Researcher: The target is an ABM domain-containing protein from the Bacteroidota/Chlorobiota group, possibly just one domain of it: MSIEYIRFKIGEEHQFNFVQAIREACKIIAAYPECLNYEIIQCEEDTTLFVWRIAWTSTDAHLNGFRKDKIFEPFYQLMQPFISFIQEMNHYNKIV

The starting binder is an antibody Fv: VH: DVKLVESGGGLVKPGGSLKLSCAASGFTFNYDFLSWVRQTPEKRLEWVAIIDGFVNGIYYSDSVKGRFTISRDNAKNTLYLQMSSLKSEDTAMYYCTRFSYSEETLKPKSYWGQGTSVTVSS VL: DIQMTQSPASLSASVGETVTITCRASGNINKYLAWYQQKQGKSPQLLVYNANELIDGVPSRFSGSGSGTQYSLKINSLQPEDFGSYYCQHHSSASLTFGGGTKLEIK

Computed backbone of the complex, before any changes:
Amino acid sequence: MSIEYIRFKIGEEHQFNFVQAIREACKIIAAYPECLNYEIIQCEEDTTLFVWRIAWTSTDAHLNGFRKDKIFEPFYQLMQPFISFIQEMNHYNKIV
Amino acid sequence: DVKLVESGGGLVKPGGSLKLSCAASGFTFNYDFLSWVRQTPEKRLEWVAIIDGFVNGIYYSDSVKGRFTISRDNAKNTLYLQMSSLKSEDTAMYYCTRFSYSEETLKPKSYWGQGTSVTVSS
Amino acid sequence: DIQMTQSPASLSASVGETVTITCRASGNINKYLAWYQQKQGKSPQLLVYNANELIDGVPSRFSGSGSGTQYSLKINSLQPEDFGSYYCQHHSSASLTFGGGTKLEIK
Repeated sequence: MSIEYIRFKIGEEHQFNFVQAIREACKIIAAYPECLNYEIIQCEEDTTLFVWRIAWTSTDAHLNGFRKDKIFEPFYQLMQPFISFIQEMNHYNKIV
Repeated sequence: DVKLVESGGGLVKPGGSLKLSCAASGFTFNYDFLSWVRQTPEKRLEWVAIIDGFVNGIYYSDSVKGRFTISRDNAKNTLYLQMSSLKSEDTAMYYCTRFSYSEETLKPKSYWGQGTSVTVSS
Repeated sequence: DIQMTQSPASLSASVGETVTITCRASGNINKYLAWYQQKQGKSPQLLVYNANELIDGVPSRFSGSGSGTQYSLKINSLQPEDFGSYYCQHHSSASLTFGGGTKLEIK
């Protein structure tokens, strides 16, 4: 199991549209068999900070499965306007 | 197919109350932004209220804040607008709306019902 | 709330003409602007989103443009089915304010 963390910094003027886009993107990713679960969370101390946590069956399933599947294009088009706000995007192994 | 059907409109006196309903089908009700928009007799479009189905975020226009309440019943796939302290300015056709994206093309889609008429008159 | 000022309020044009409708926002809306068309007796239909993104099935004779506080909808080579009312709406926040509308009538 591989955990993807995507950290965004989203100014207030973009948050309404960011939230709408990411919810539509979540509908797409939830339909993909190798996506185990997901959540999107907002920082309490700084409301411009968001984290998208996605659990994949493996890093390979994400990078060589989902990203190469035709379903990726609709997902990418939804998120493309917000890619420049990404602070971090990495895969993590679950230790505990 | 996405379908939105409004009901509950009618004639009401100033200061009165009405509850509008929007029966929804053809989509996952829990996650979408649903809203009420009204069109006045002068043909102006005015947003009224939004409910965010995922986090229960609720937003009202200043003209209705404190008087109207938007709510939803997921079991019945129904959106509501409870209207209180009605004024003549609230006379309008009330539309239930949904905003979404096309699965085929990724472009936004806006779905509107046919509307329900509310007349506030002495 | 951001106010939307739409002009003109009404417009007469002939088939084949090109028309432009404008919207001004009271503050920066970052291209978060939609255009709607409403035909007589029908509910509004979304034409343009994010200032310049045409919705599926909308003819290429429609185009949206603008940034900051000033936006336009252009209709080239008007067709009979283009007559009706047009509205802009910002979507930069949950306060989804509409413009006052433009009635496009056949000359």

Where does it sit?

Modeller: On a helical surface that includes target His14, Phe16, Asn17, Gln20, Arg23, Glu24, Lys27, Ile28, Pro74 and Leu78. The light chain lies toward His14 and Asn17, and the heavy chain spans Gln20 to Lys27 and reaches Pro74 and Leu78. Numbering runs sequentially along each chain. Every structure and outcome here is a computer prediction, not a measurement.

Researcher: What does heavy D52N, in CDR-H2, do?

Modeller: It is predicted to destabilize the complex greatly. Heavy Asp52 forms a salt bridge with target Arg23, and with asparagine there, no reliable binding pose emerges. The two side chains are nearly the same size, so the missing negative charge is the likely cause.

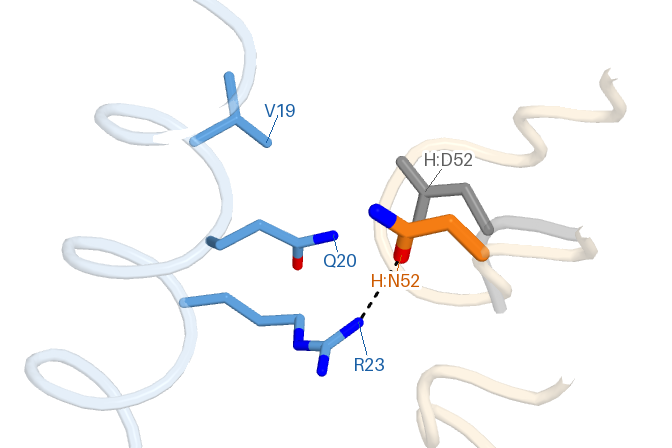
Heavy D52N near target Val19, Gln20 and Arg23, with the old side chain gray, the new one orange and target residues blue. Dashes in these pictures mark polar contacts in a single prediction; the text follows the consensus of the predictions, so the two can differ.

Researcher: And light L96Y, in CDR-L3?

Modeller: This candidate is predicted to destabilize the complex. Light Leu96 rests against target Phe16, and tyrosine does too. The contact survives, so perhaps a broad, rigid ring fits this space less comfortably than a branched aliphatic chain.

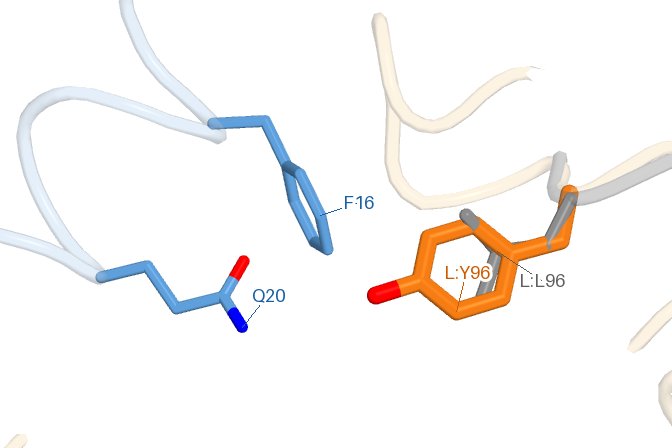
Light L96Y with target Phe16 and Gln20.

Researcher: How does heavy V55L, in CDR-H2, fare?

Modeller: It is predicted to stabilize the complex, and it joins the parent sequence, the design that later candidates are built on and compared with. Valine and leucine both only graze target Arg23. Leucine's longer reach may suit the edge of the interface, but the contacts don't explain the gain.

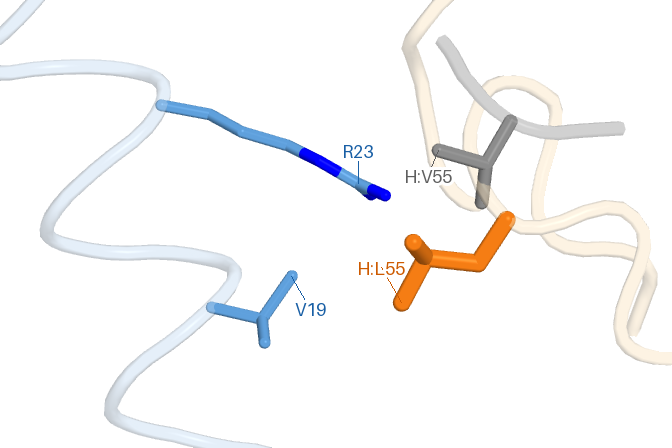
Heavy V55L with target Val19 and Arg23.

Researcher: What about light S92Q, in CDR-L3?

Modeller: Predicted stability is essentially unchanged, so the parent sequence keeps serine. Light Ser92 brushes target Glu13, Phe16 and Asn17. The longer glutamine settles against Glu13, but heavy Phe99 loses its packing on target Gln20. The two effects may cancel.

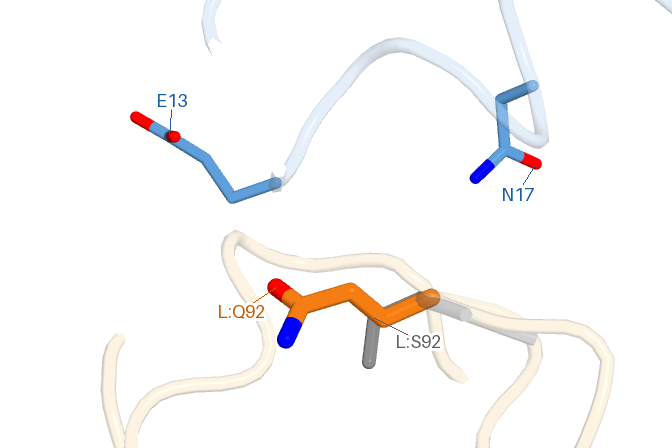
Light S92Q with target Glu13 and Asn17.

Researcher: What happens with heavy F54Y, in CDR-H2?

Modeller: The mutation is predicted to stabilize the complex and is carried forward. Both rings lie against target Arg23, whose flat, charged end pairs well with aromatic side chains. Tyrosine's hydroxyl may suit these polar surroundings better, although no new hydrogen bond appears.

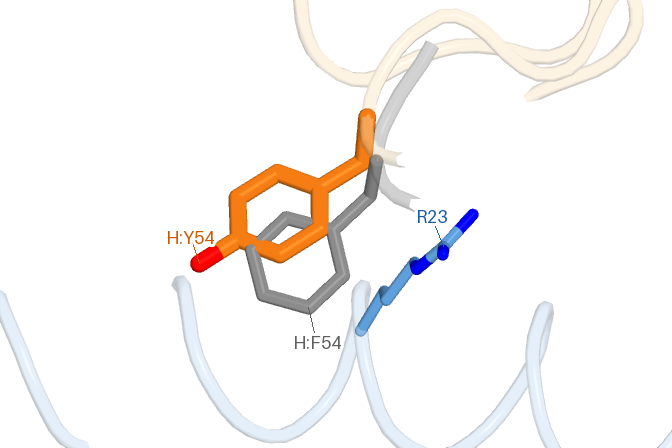
Heavy F54Y with target Arg23.

Researcher: And light H91I, in CDR-L3?

Modeller: A large destabilization is predicted. Light His91 hydrogen-bonds to target Asn17 twice, once through a backbone link. Isoleucine loses both bonds and leans on target Phe16 instead, and the antibody shifts. Heavy Tyr54 and Leu55 pick up target Val19, and Leu55 also reaches target Phe50. Meanwhile the salt bridge from heavy Asp32 to target Lys27 goes, as does the packing of heavy Phe33 on Gln20 and heavy Ile50 on Phe16. The Asn17 bonds probably help hold the whole Fv in register.

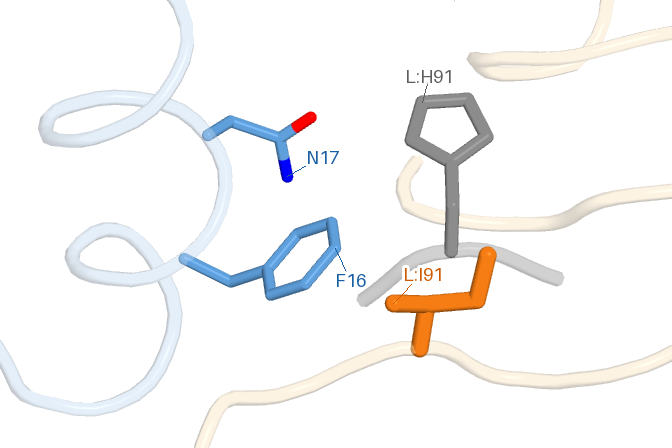
Light H91I with target Phe16 and Asn17.

Researcher: What does heavy D52N do now that the parent sequence carries heavy Leu55 and Tyr54?

Modeller: It is again predicted to destabilize the complex severely. Without the salt bridge to target Arg23, the pose is once more uncertain. The improved neighbours apparently cannot stand in for the charge.

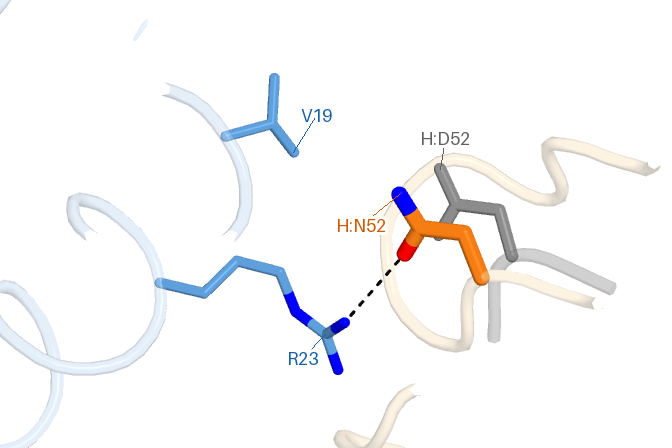
Heavy D52N with target Val19 and Arg23.

Researcher: How about heavy K107R, in CDR-H3?

Modeller: It is predicted to leave the complex about as stable as before, and it isn't kept. Neither lysine nor arginine makes lasting contact with the target, and the charge stays the same. Heavy Tyr31 gains packing on target Lys27, with no evident benefit.

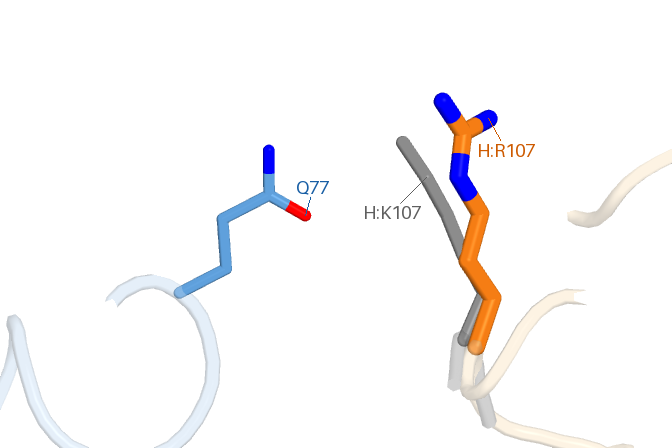
Heavy K107R with target Gln77.

Researcher: And heavy S100M, in the same loop?

Modeller: Methionine is predicted to destabilize the complex sharply. Heavy Ser100 lightly touches target Glu24 and Lys27. Methionine only skims Glu24, and heavy Ile50 comes away from target Phe16. A long nonpolar chain may be hard to accommodate beside these charged residues, so even a position with little contact can be constrained.

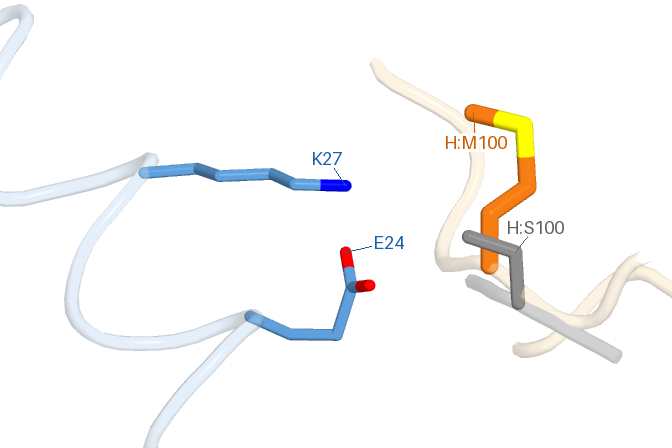
Heavy S100M with target Glu24 and Lys27.

Researcher: What is the outcome for heavy F33N, in CDR-H1?

Modeller: The predicted complex is far less stable. Heavy Phe33 packs against target Phe16 and Gln20. Asparagine trades that for hydrogen bonds to Gln20 and Arg23, while heavy Asp32 ends up near the like-charged target Glu24. The new bonds seem a poor exchange for the ring's nonpolar surface, and charge repulsion may add to the cost.

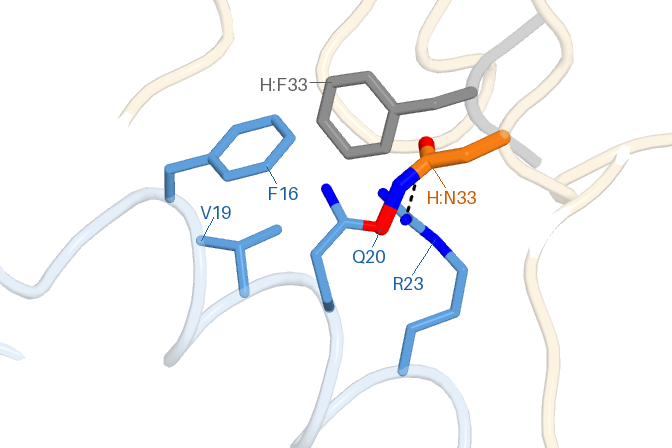
Heavy F33N with target Phe16, Val19, Gln20 and Arg23.

Researcher: What about light L96F?

Modeller: It is predicted to destabilize the complex heavily. Phenylalanine still meets target Phe16, as leucine does, but heavy Ile50 loses that residue. Target Lys27 also loses its salt bridge with heavy Asp32 and is no longer close to heavy Arg98. Both aromatic replacements do worse than leucine, which suggests a shape mismatch, though it is unclear why the smaller of the two costs more.

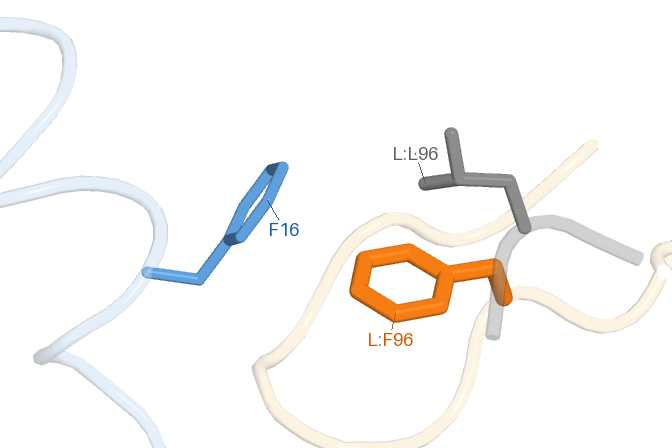
Light L96F with target Phe16.

Researcher: And heavy F33S?

Modeller: Here the prediction is a strong destabilization. Like asparagine, serine hydrogen-bonds to target Gln20 and Arg23 in place of the ring's packing on Phe16 and Gln20. The pose moves, and heavy Tyr31 gains a backbone hydrogen bond with Arg23 while heavy Tyr54 slips off it. Again, added hydrogen bonds don't appear to replace the lost bulk.

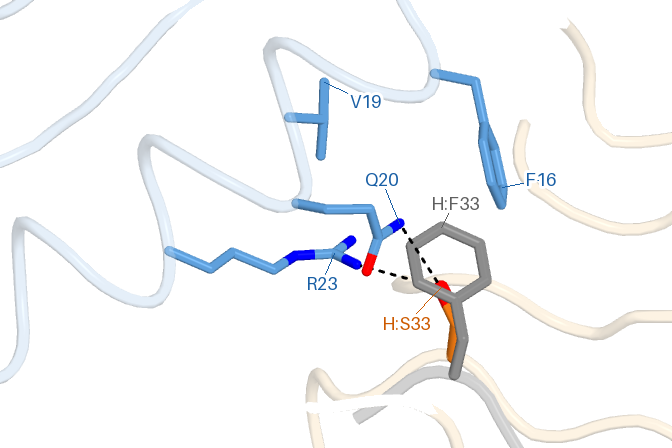
Heavy F33S with target Phe16, Val19, Gln20 and Arg23.

Researcher: How does heavy F33L compare with the parent sequence?

Modeller: It is predicted to destabilize the complex, though less than the polar replacements. Leucine keeps the contact with target Phe16 but not with Gln20, and heavy Ile50 loses Phe16. Heavy Tyr31 gains a backbone hydrogen bond with target Arg23, and heavy Leu55 meets target Val19. Together, the three candidates suggest that this position needs a nonpolar side chain broad enough to cover both Phe16 and Gln20.

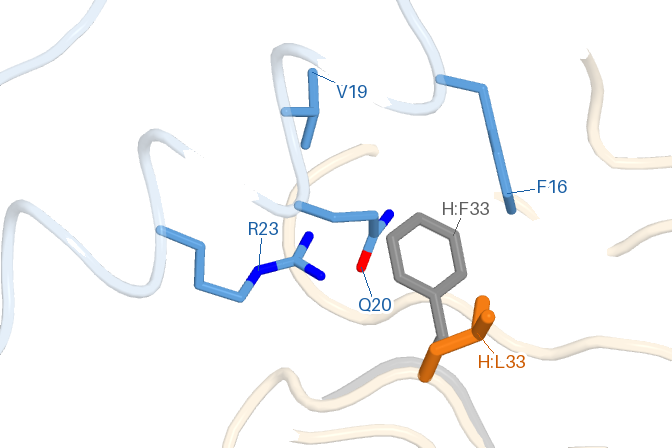
Heavy F33L with target Phe16, Val19, Gln20 and Arg23.

Researcher: What does light Y32S, in CDR-L1, do?

Modeller: Serine is predicted to destabilize the complex greatly. Light Tyr32 hydrogen-bonds to target His14 and lies against both His14 and Asn17. The candidate has no dependable pose, so its contacts can't be read. Serine keeps a hydroxyl but presumably lacks the reach and surface of the ring.

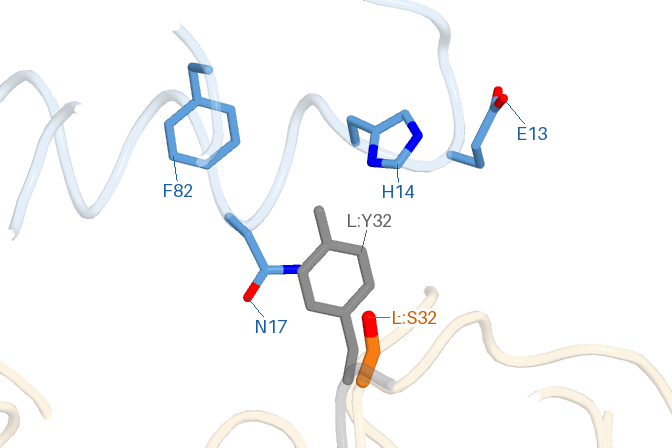
Light Y32S, laid onto the parent sequence's pose, with target Glu13, His14, Asn17 and Phe82.

Researcher: And light Y32M?

Modeller: Another large destabilization is predicted, and the pose is again unresolved. Methionine has more bulk than serine, but neither a flat ring nor a hydroxyl. Tyrosine probably suits target His14 and Asn17 because it supplies packing and a hydrogen bond together.

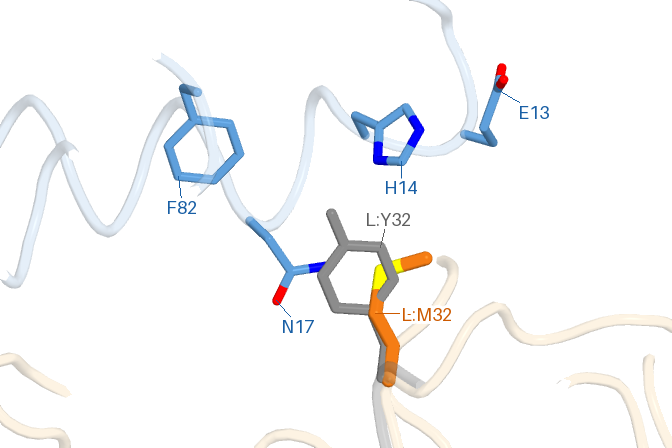
Light Y32M, laid onto the parent sequence's pose, with target Glu13, His14, Asn17 and Phe82.

Researcher: What about heavy L106Y, in CDR-H3?

Modeller: This mutation is predicted to stabilize the complex and enters the parent sequence. Leucine and tyrosine both sit against target Ile28 and Pro74. The ring may cover that nonpolar patch more fully, and aromatic faces often stack well on proline. Heavy Arg98 is also no longer near the like-charged target Lys27, which could ease repulsion, although the same separation accompanies the loss with light L96F.

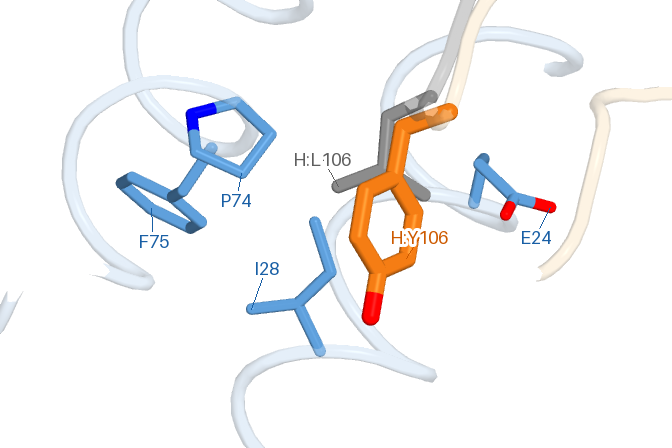
Heavy L106Y with target Glu24, Ile28, Pro74 and Phe75.

Researcher: Which design comes out best overall?

Modeller: The one carrying heavy V55L, F54Y and L106Y. Its modelled interface is confident, and its predicted complex is far more stable than the starting one.

Its sequence is: VH: DVKLVESGGGLVKPGGSLKLSCAASGFTFNYDFLSWVRQTPEKRLEWVAIIDGYLNGIYYSDSVKGRFTISRDNAKNTLYLQMSSLKSEDTAMYYCTRFSYSEETYKPKSYWGQGTSVTVSS VL: DIQMTQSPASLSASVGETVTITCRASGNINKYLAWYQQKQGKSPQLLVYNANELIDGVPSRFSGSGSGTQYSLKINSLQPEDFGSYYCQHHSSASLTFGGGTKLEIK

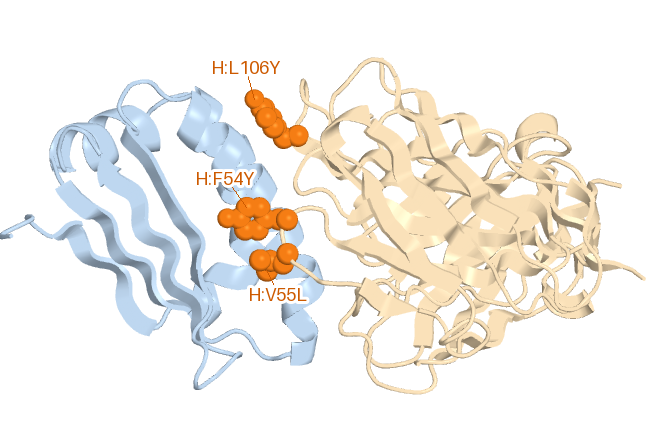
The whole final complex, with the target pale blue, the binder pale orange and the side chains that differ from the start as orange spheres.

Researcher: So what does this target want from a binder?

Modeller: The predictions favor a core that mixes charge, hydrogen bonding and close packing. Target Arg23 calls for a negative charge at heavy position 52, with Tyr54 alongside. Target His14 and Asn17 favor side chains that can hydrogen-bond, here light Tyr32 and His91. Target Phe16 and Gln20 favor the broad nonpolar ring of heavy Phe33, with aliphatic light Leu96 also against Phe16. Heavy Ile50, Phe99 and Tyr101 and light Asn30 and Ala94 add packing, but their preferences are untested.

The predicted gains come from hydrophobic or aromatic side chains made somewhat larger around that core: heavy Tyr54 and Leu55 by Arg23, and heavy Tyr106 over Ile28 and Pro74. The predictions argue against neutralizing heavy Asp52, shrinking heavy Phe33 or light Tyr32, making light His91 nonpolar, placing a ring at light position 96, or putting a long nonpolar chain at heavy position 100.